Engineer: What surface does this minibinder cover on the CARDB domain-containing protein from Eubacteriales?

Target sequence: MFYVTTGILDNTAVGDGRPTFTLNIRITNNGLVNDTVQIIGFYINGDTKVQYVSEIITLVPEGALNRSYYANLDAFEFQFMTIHNSMEISVWGKSANNNLNPAHRVLPSELNRIPL

Starting binder: QISLTHPEAGVRLYLVGDDLIVKVDFDNDDGTDTTVFYKVSEDGYKMVMGEPTDEQEKIVLEIVEEAKKEFKKYLKKKRKSQ

Analyst: It covers a tyrosine-rich patch of strands and neighbouring loops. The target presents the rings of Phe21, Tyr43, Tyr52, Tyr69 and Tyr70, accessible backbone at Ser68, and charges at Glu55 and Arg67. Every structure here is a prediction, and every outcome is inferred from those structures, with nothing measured.

Engineer: Taking that binder as the parent sequence, what does Ser3→Thr do?

Analyst: The binder's Ser3 lies in a loop with no lasting target contact. The variant ranks about the same and is not kept. Threonine finds no steady partner either, which probably explains the tie.

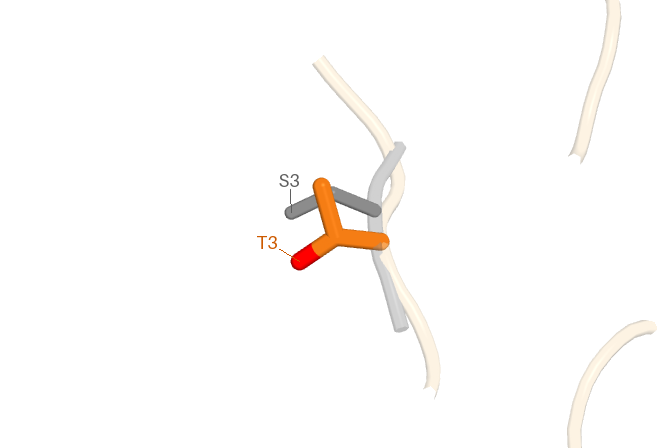
Ser3→Thr, with the old side chain gray and the new one orange; target residues, blue in the close-ups, are too distant to appear here. Dashes in these pictures mark polar contacts in a single prediction; a bond that most other predictions lack is treated as absent in the text.

Engineer: What about Gly17→Ile with Ile21→Glu?

Analyst: Gly17, in a loop, hydrogen-bonds through its backbone to target Tyr43, while Ile21 on strand 2 rests against target Tyr70. The pair ranks far worse, and no reliable pose emerges. Losing glycine's flexibility or burying a charge against a ring could each be responsible.

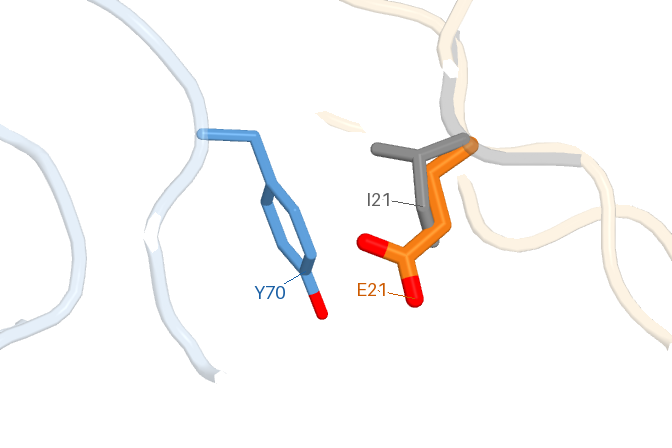
Ile21→Glu beside target Tyr70, with the variant laid onto the parent's pose.

Engineer: And Ile21→Val with Met49→Arg?

Analyst: Ile21 meets target Tyr70, and Met49 on strand 4 lies against target Phe21 and Ala96. The calculation has no real preference, so the parent sequence stays. Valine still reaches Tyr70, while arginine keeps Phe21 and hydrogen-bonds to the target's Ala96 backbone and Asn98. Those bonds may merely replace bonds to water.

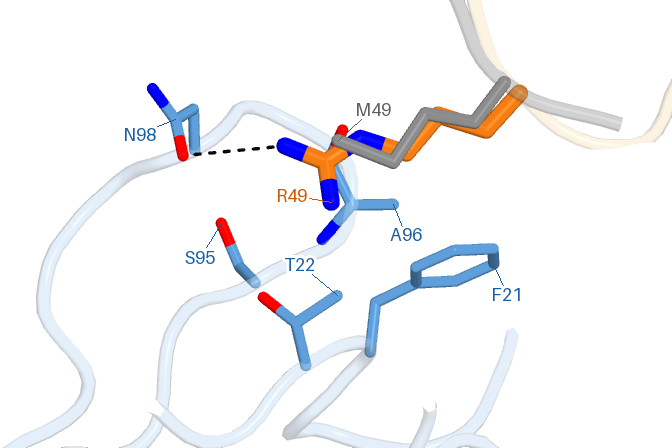
Met49→Arg with target Phe21, Thr22, Ser95, Ala96 and Asn98.

Engineer: How does Lys23→Leu fare?

Analyst: Lys23, on strand 2, hydrogen-bonds to the backbone of target Ser68. The variant is expected to be a weaker binder. Its placement is uncertain, but a leucine side chain cannot make that bond, which is the likely cost.

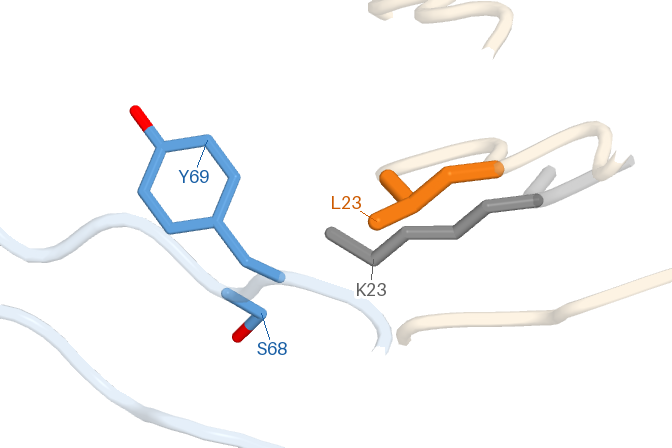
Lys23→Leu near target Ser68 and Tyr69.

Engineer: What happens with Leu15→Gln and Phe37→Asp together?

Analyst: Leu15 on strand 1 only grazes target Tyr43 and Tyr52, whereas Phe37 on strand 3 nestles among target Phe21, Thr22 and Tyr70. This trial is strongly disfavored and yields no dependable pose. A carboxylate in that aromatic patch is a plausible cause, though the two mutations are not separated.

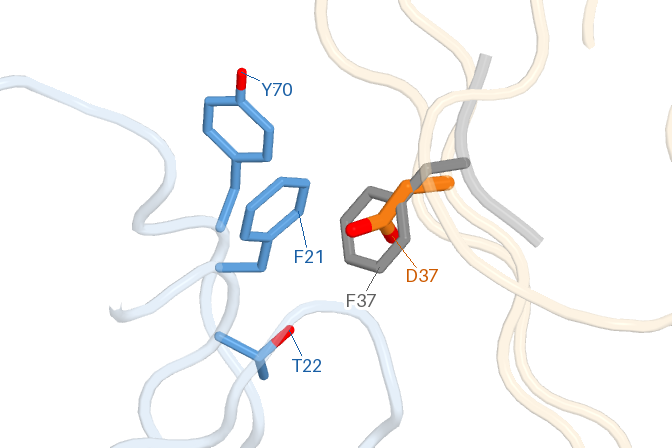
Phe37→Asp with target Phe21, Thr22 and Tyr70.

Engineer: And Leu15→Val alone?

Analyst: Replacing that leucine, with its glancing contact to target Tyr43 and Tyr52, leaves the ranking essentially level, and the mutation is not kept. Valine brushes the same rings, suggesting that neither side chain contributes much to the interface.

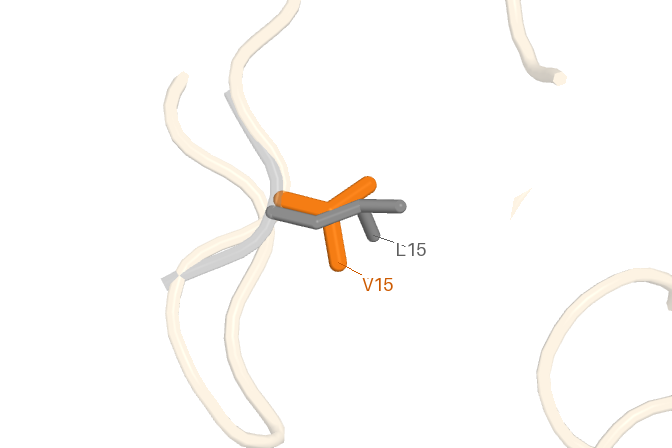
Leu15→Val, with no target residue near enough to draw.

Engineer: What does Ile21→Leu do?

Analyst: It swaps the isoleucine against target Tyr70 for its isomer. The design ranks far worse and cannot be placed reliably. Since valine is tolerated alongside Met49→Arg, this position may need branching at the beta carbon, which suits strands and which leucine and glutamate lack.

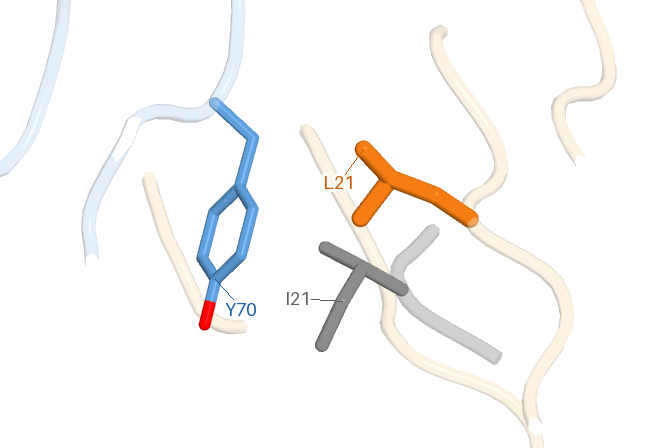
Ile21→Leu next to target Tyr70.

Engineer: How about Tyr14→Leu?

Analyst: Tyr14, on strand 1, contacts target Tyr52, Val53, Tyr69 and Tyr70, and hydrogen-bonds to the Tyr70 backbone. The calculation heavily disfavors the mutation. No trustworthy pose remains, probably because leucine supplies neither a broad ring nor a hydroxyl.

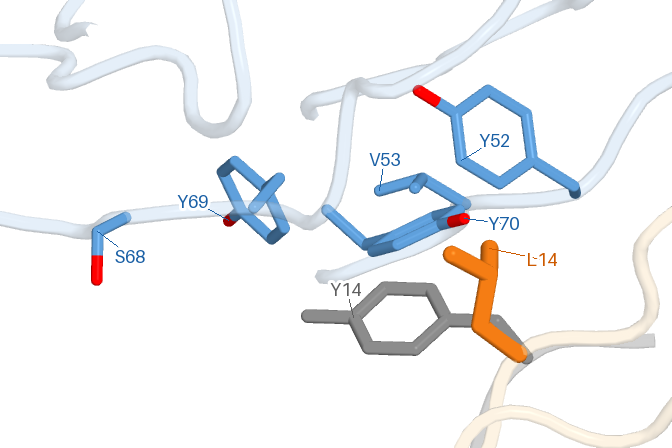
Tyr14→Leu laid onto the parent's pose, with target Tyr52, Val53, Ser68, Tyr69 and Tyr70.

Engineer: And Thr35→Met?

Analyst: Thr35, on strand 3, has no persistent contact with the target. The variant ranks far better and becomes the parent sequence. Methionine just brushes target Ser68, and binder Lys23 now also leans on that serine. The longer side chain may help fill the edge of the interface, but such small contact changes do not fully explain so large a gain.

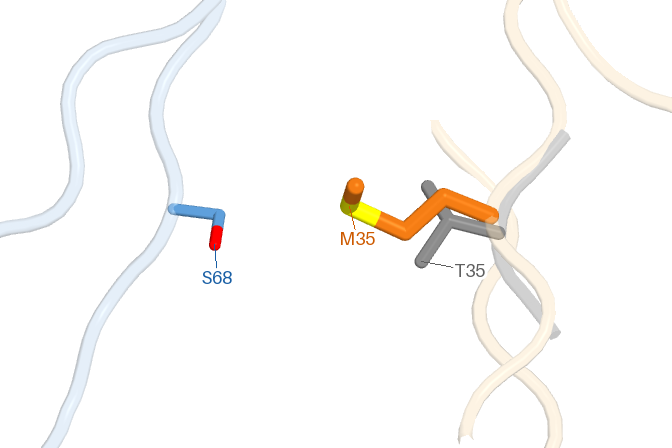
Thr35→Met near target Ser68.

Engineer: With Met35 in place, what does Phe37→Ile do?

Analyst: It removes the ring spanning target Phe21, Thr22 and Tyr70, and a much weaker binder is expected. Isoleucine holds only Tyr70, although binder Met35 picks up Thr22. It seems too short to bridge the patch.

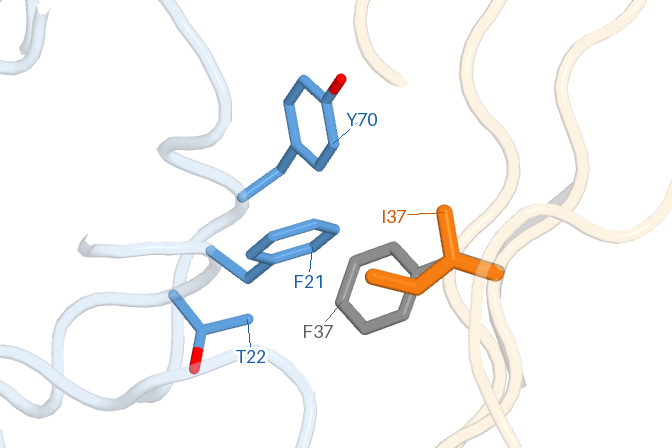
Phe37→Ile with target Phe21, Thr22 and Tyr70.

Engineer: What about Arg12→Gln with Tyr14→Asp?

Analyst: Arg12, on strand 1, forms a salt bridge with target Glu55, sits near the like-charged Arg67 and, in this parent, touches Tyr69. Tyr14 lies among target Tyr52, Val53, Tyr69 and Tyr70, bonded to the Tyr70 backbone. Together the mutations rank far worse, with no credible pose. Losing the tyrosine could suffice, judging by Tyr14→Leu, so the value of the salt bridge remains unclear.

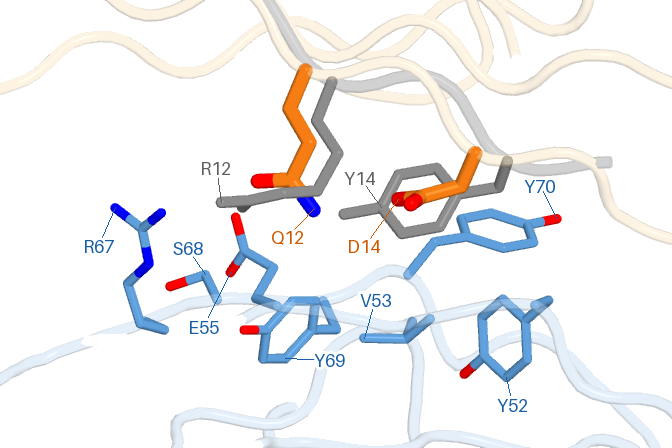
Arg12→Gln and Tyr14→Asp with target Tyr52, Val53, Glu55, Arg67, Ser68, Tyr69 and Tyr70.

Engineer: How does Phe37→Met compare with the parent sequence?

Analyst: A flexible chain replaces the ring against target Phe21, Thr22 and Tyr70, and it is strongly disfavored. Methionine retains only Tyr70. Binder Met49 gains Thr22, but Arg12 leaves target Tyr69 and Tyr14 loses its backbone bond, so the ring may help seat the whole sheet.

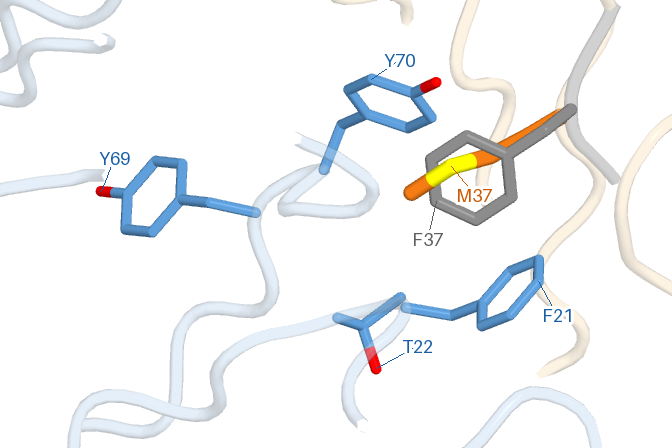
Phe37→Met with target Phe21, Thr22, Tyr69 and Tyr70.

Engineer: And Phe37→Asn?

Analyst: Here a small amide replaces that same bridging ring. It ranks worse. Asparagine touches only Tyr70, binder Met35 gains target Thr22, and Arg12 loses target Tyr69. Binder Lys23 trades its bond to the Ser68 backbone for another to that serine. Lost coverage is again the likely cost, though the contacts do not clearly explain why the penalty is milder than with isoleucine or methionine.

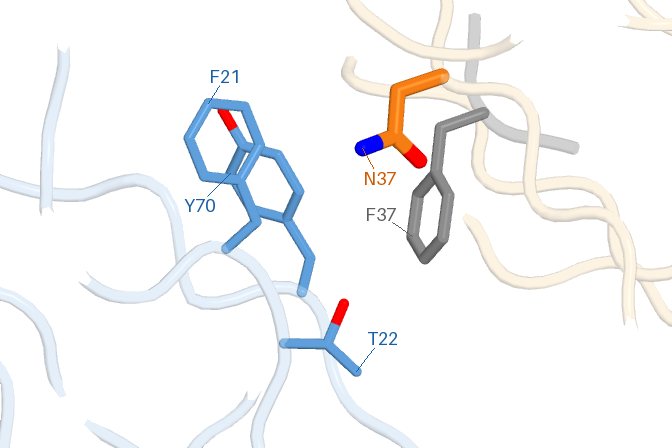
Phe37→Asn beside target Phe21, Thr22 and Tyr70.

Engineer: What about Phe37→Leu?

Analyst: Leucine takes the ring's place opposite target Phe21, Thr22 and Tyr70. This variant is expected to be a far weaker binder, and its pose is unresolved. Hydrophobicity alone appears unable to stand in for phenylalanine's size and flat shape.

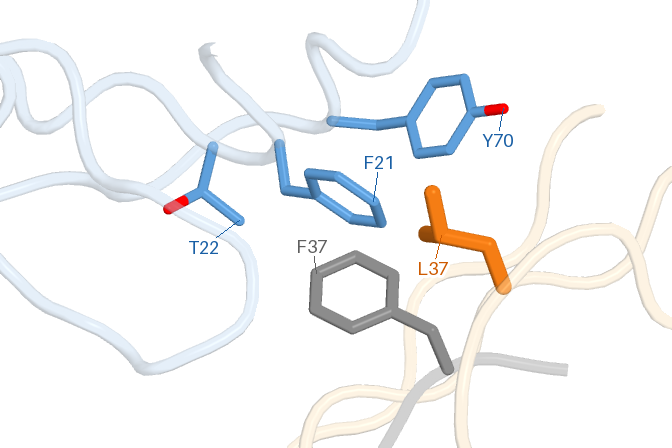
Phe37→Leu near target Phe21, Thr22 and Tyr70.

Engineer: What happens with Val16→Ile and Val48→Ile?

Analyst: In this parent, Val16 on strand 1 touches target Leu73, and Val48 on strand 4 touches target Phe21. The calculation favors the pair, and both join the parent sequence. Ile16 keeps Leu73 and adds target Tyr43, Tyr52 and Tyr70, while Ile48 reaches both Phe21 and Tyr70. The extra carbons probably fill gaps while preserving beta branching, but neither mutation can be credited alone.

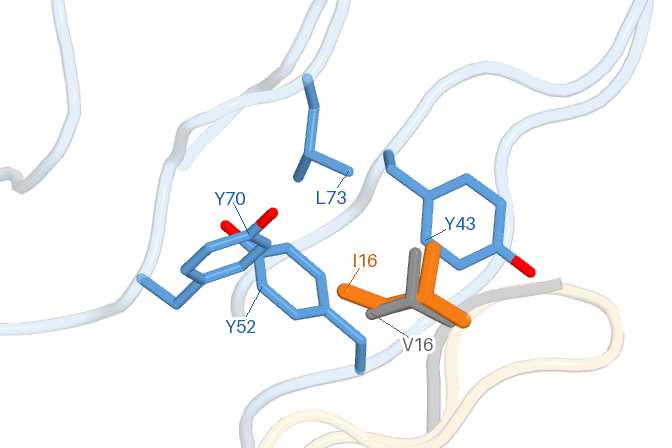
Val16→Ile with target Tyr43, Tyr52, Tyr70 and Leu73.

Engineer: And Lys23→Gln?

Analyst: Lys23 still hydrogen-bonds to the backbone of target Ser68. The variant ranks better and is carried forward. Glutamine preserves the bond, and binder Met35 now sits firmly against Ser68. Unlike leucine, a neutral amide can donate that bond, perhaps at a lower cost in shed water than charged lysine.

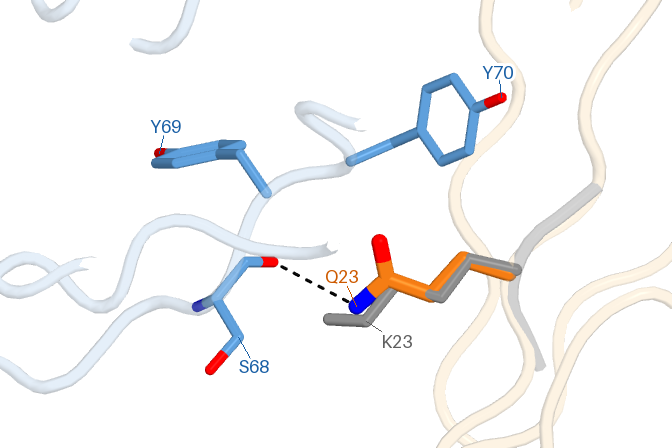
Lys23→Gln with target Ser68, Tyr69 and Tyr70.

Engineer: Which design ranks best overall?

Analyst: The one carrying Val16→Ile, Lys23→Gln, Thr35→Met and Val48→Ile. It ranks far better than the start, and its interface is predicted with confidence.

Final sequence: QISLTHPEAGVRLYLIGDDLIVQVDFDNDDGTDTMVFYKVSEDGYKMIMGEPTDEQEKIVLEIVEEAKKEFKKYLKKKRKSQ

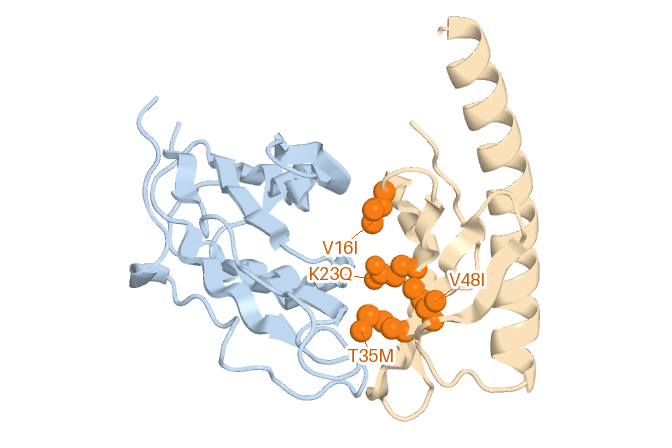
The final complex, with the target pale blue, the binder pale orange and side chains that differ from the start as orange spheres.

Engineer: So what does this target want from a binder?

Analyst: The predictions favor closely fitted side chains around target Tyr70 and Phe21. The binder's Tyr14 and Phe37 appear to be the aromatic anchors, supported by beta-branched residues: isoleucine at 16 and 48, and isoleucine or possibly valine at 21. Beside target Ser68, they favor methionine at 35 and a hydrogen-bond donor at 23, with glutamine ahead of lysine. The best design also keeps Arg12 facing target Glu55 and Gly17 bonded to target Tyr43, though neither is varied alone. Positions 3, 15 and perhaps 49 look more forgiving.

The calculation disfavors smaller, non-aromatic replacements for either anchor, leucine at 21 or 23, and probably acidic side chains pressed against the target's rings.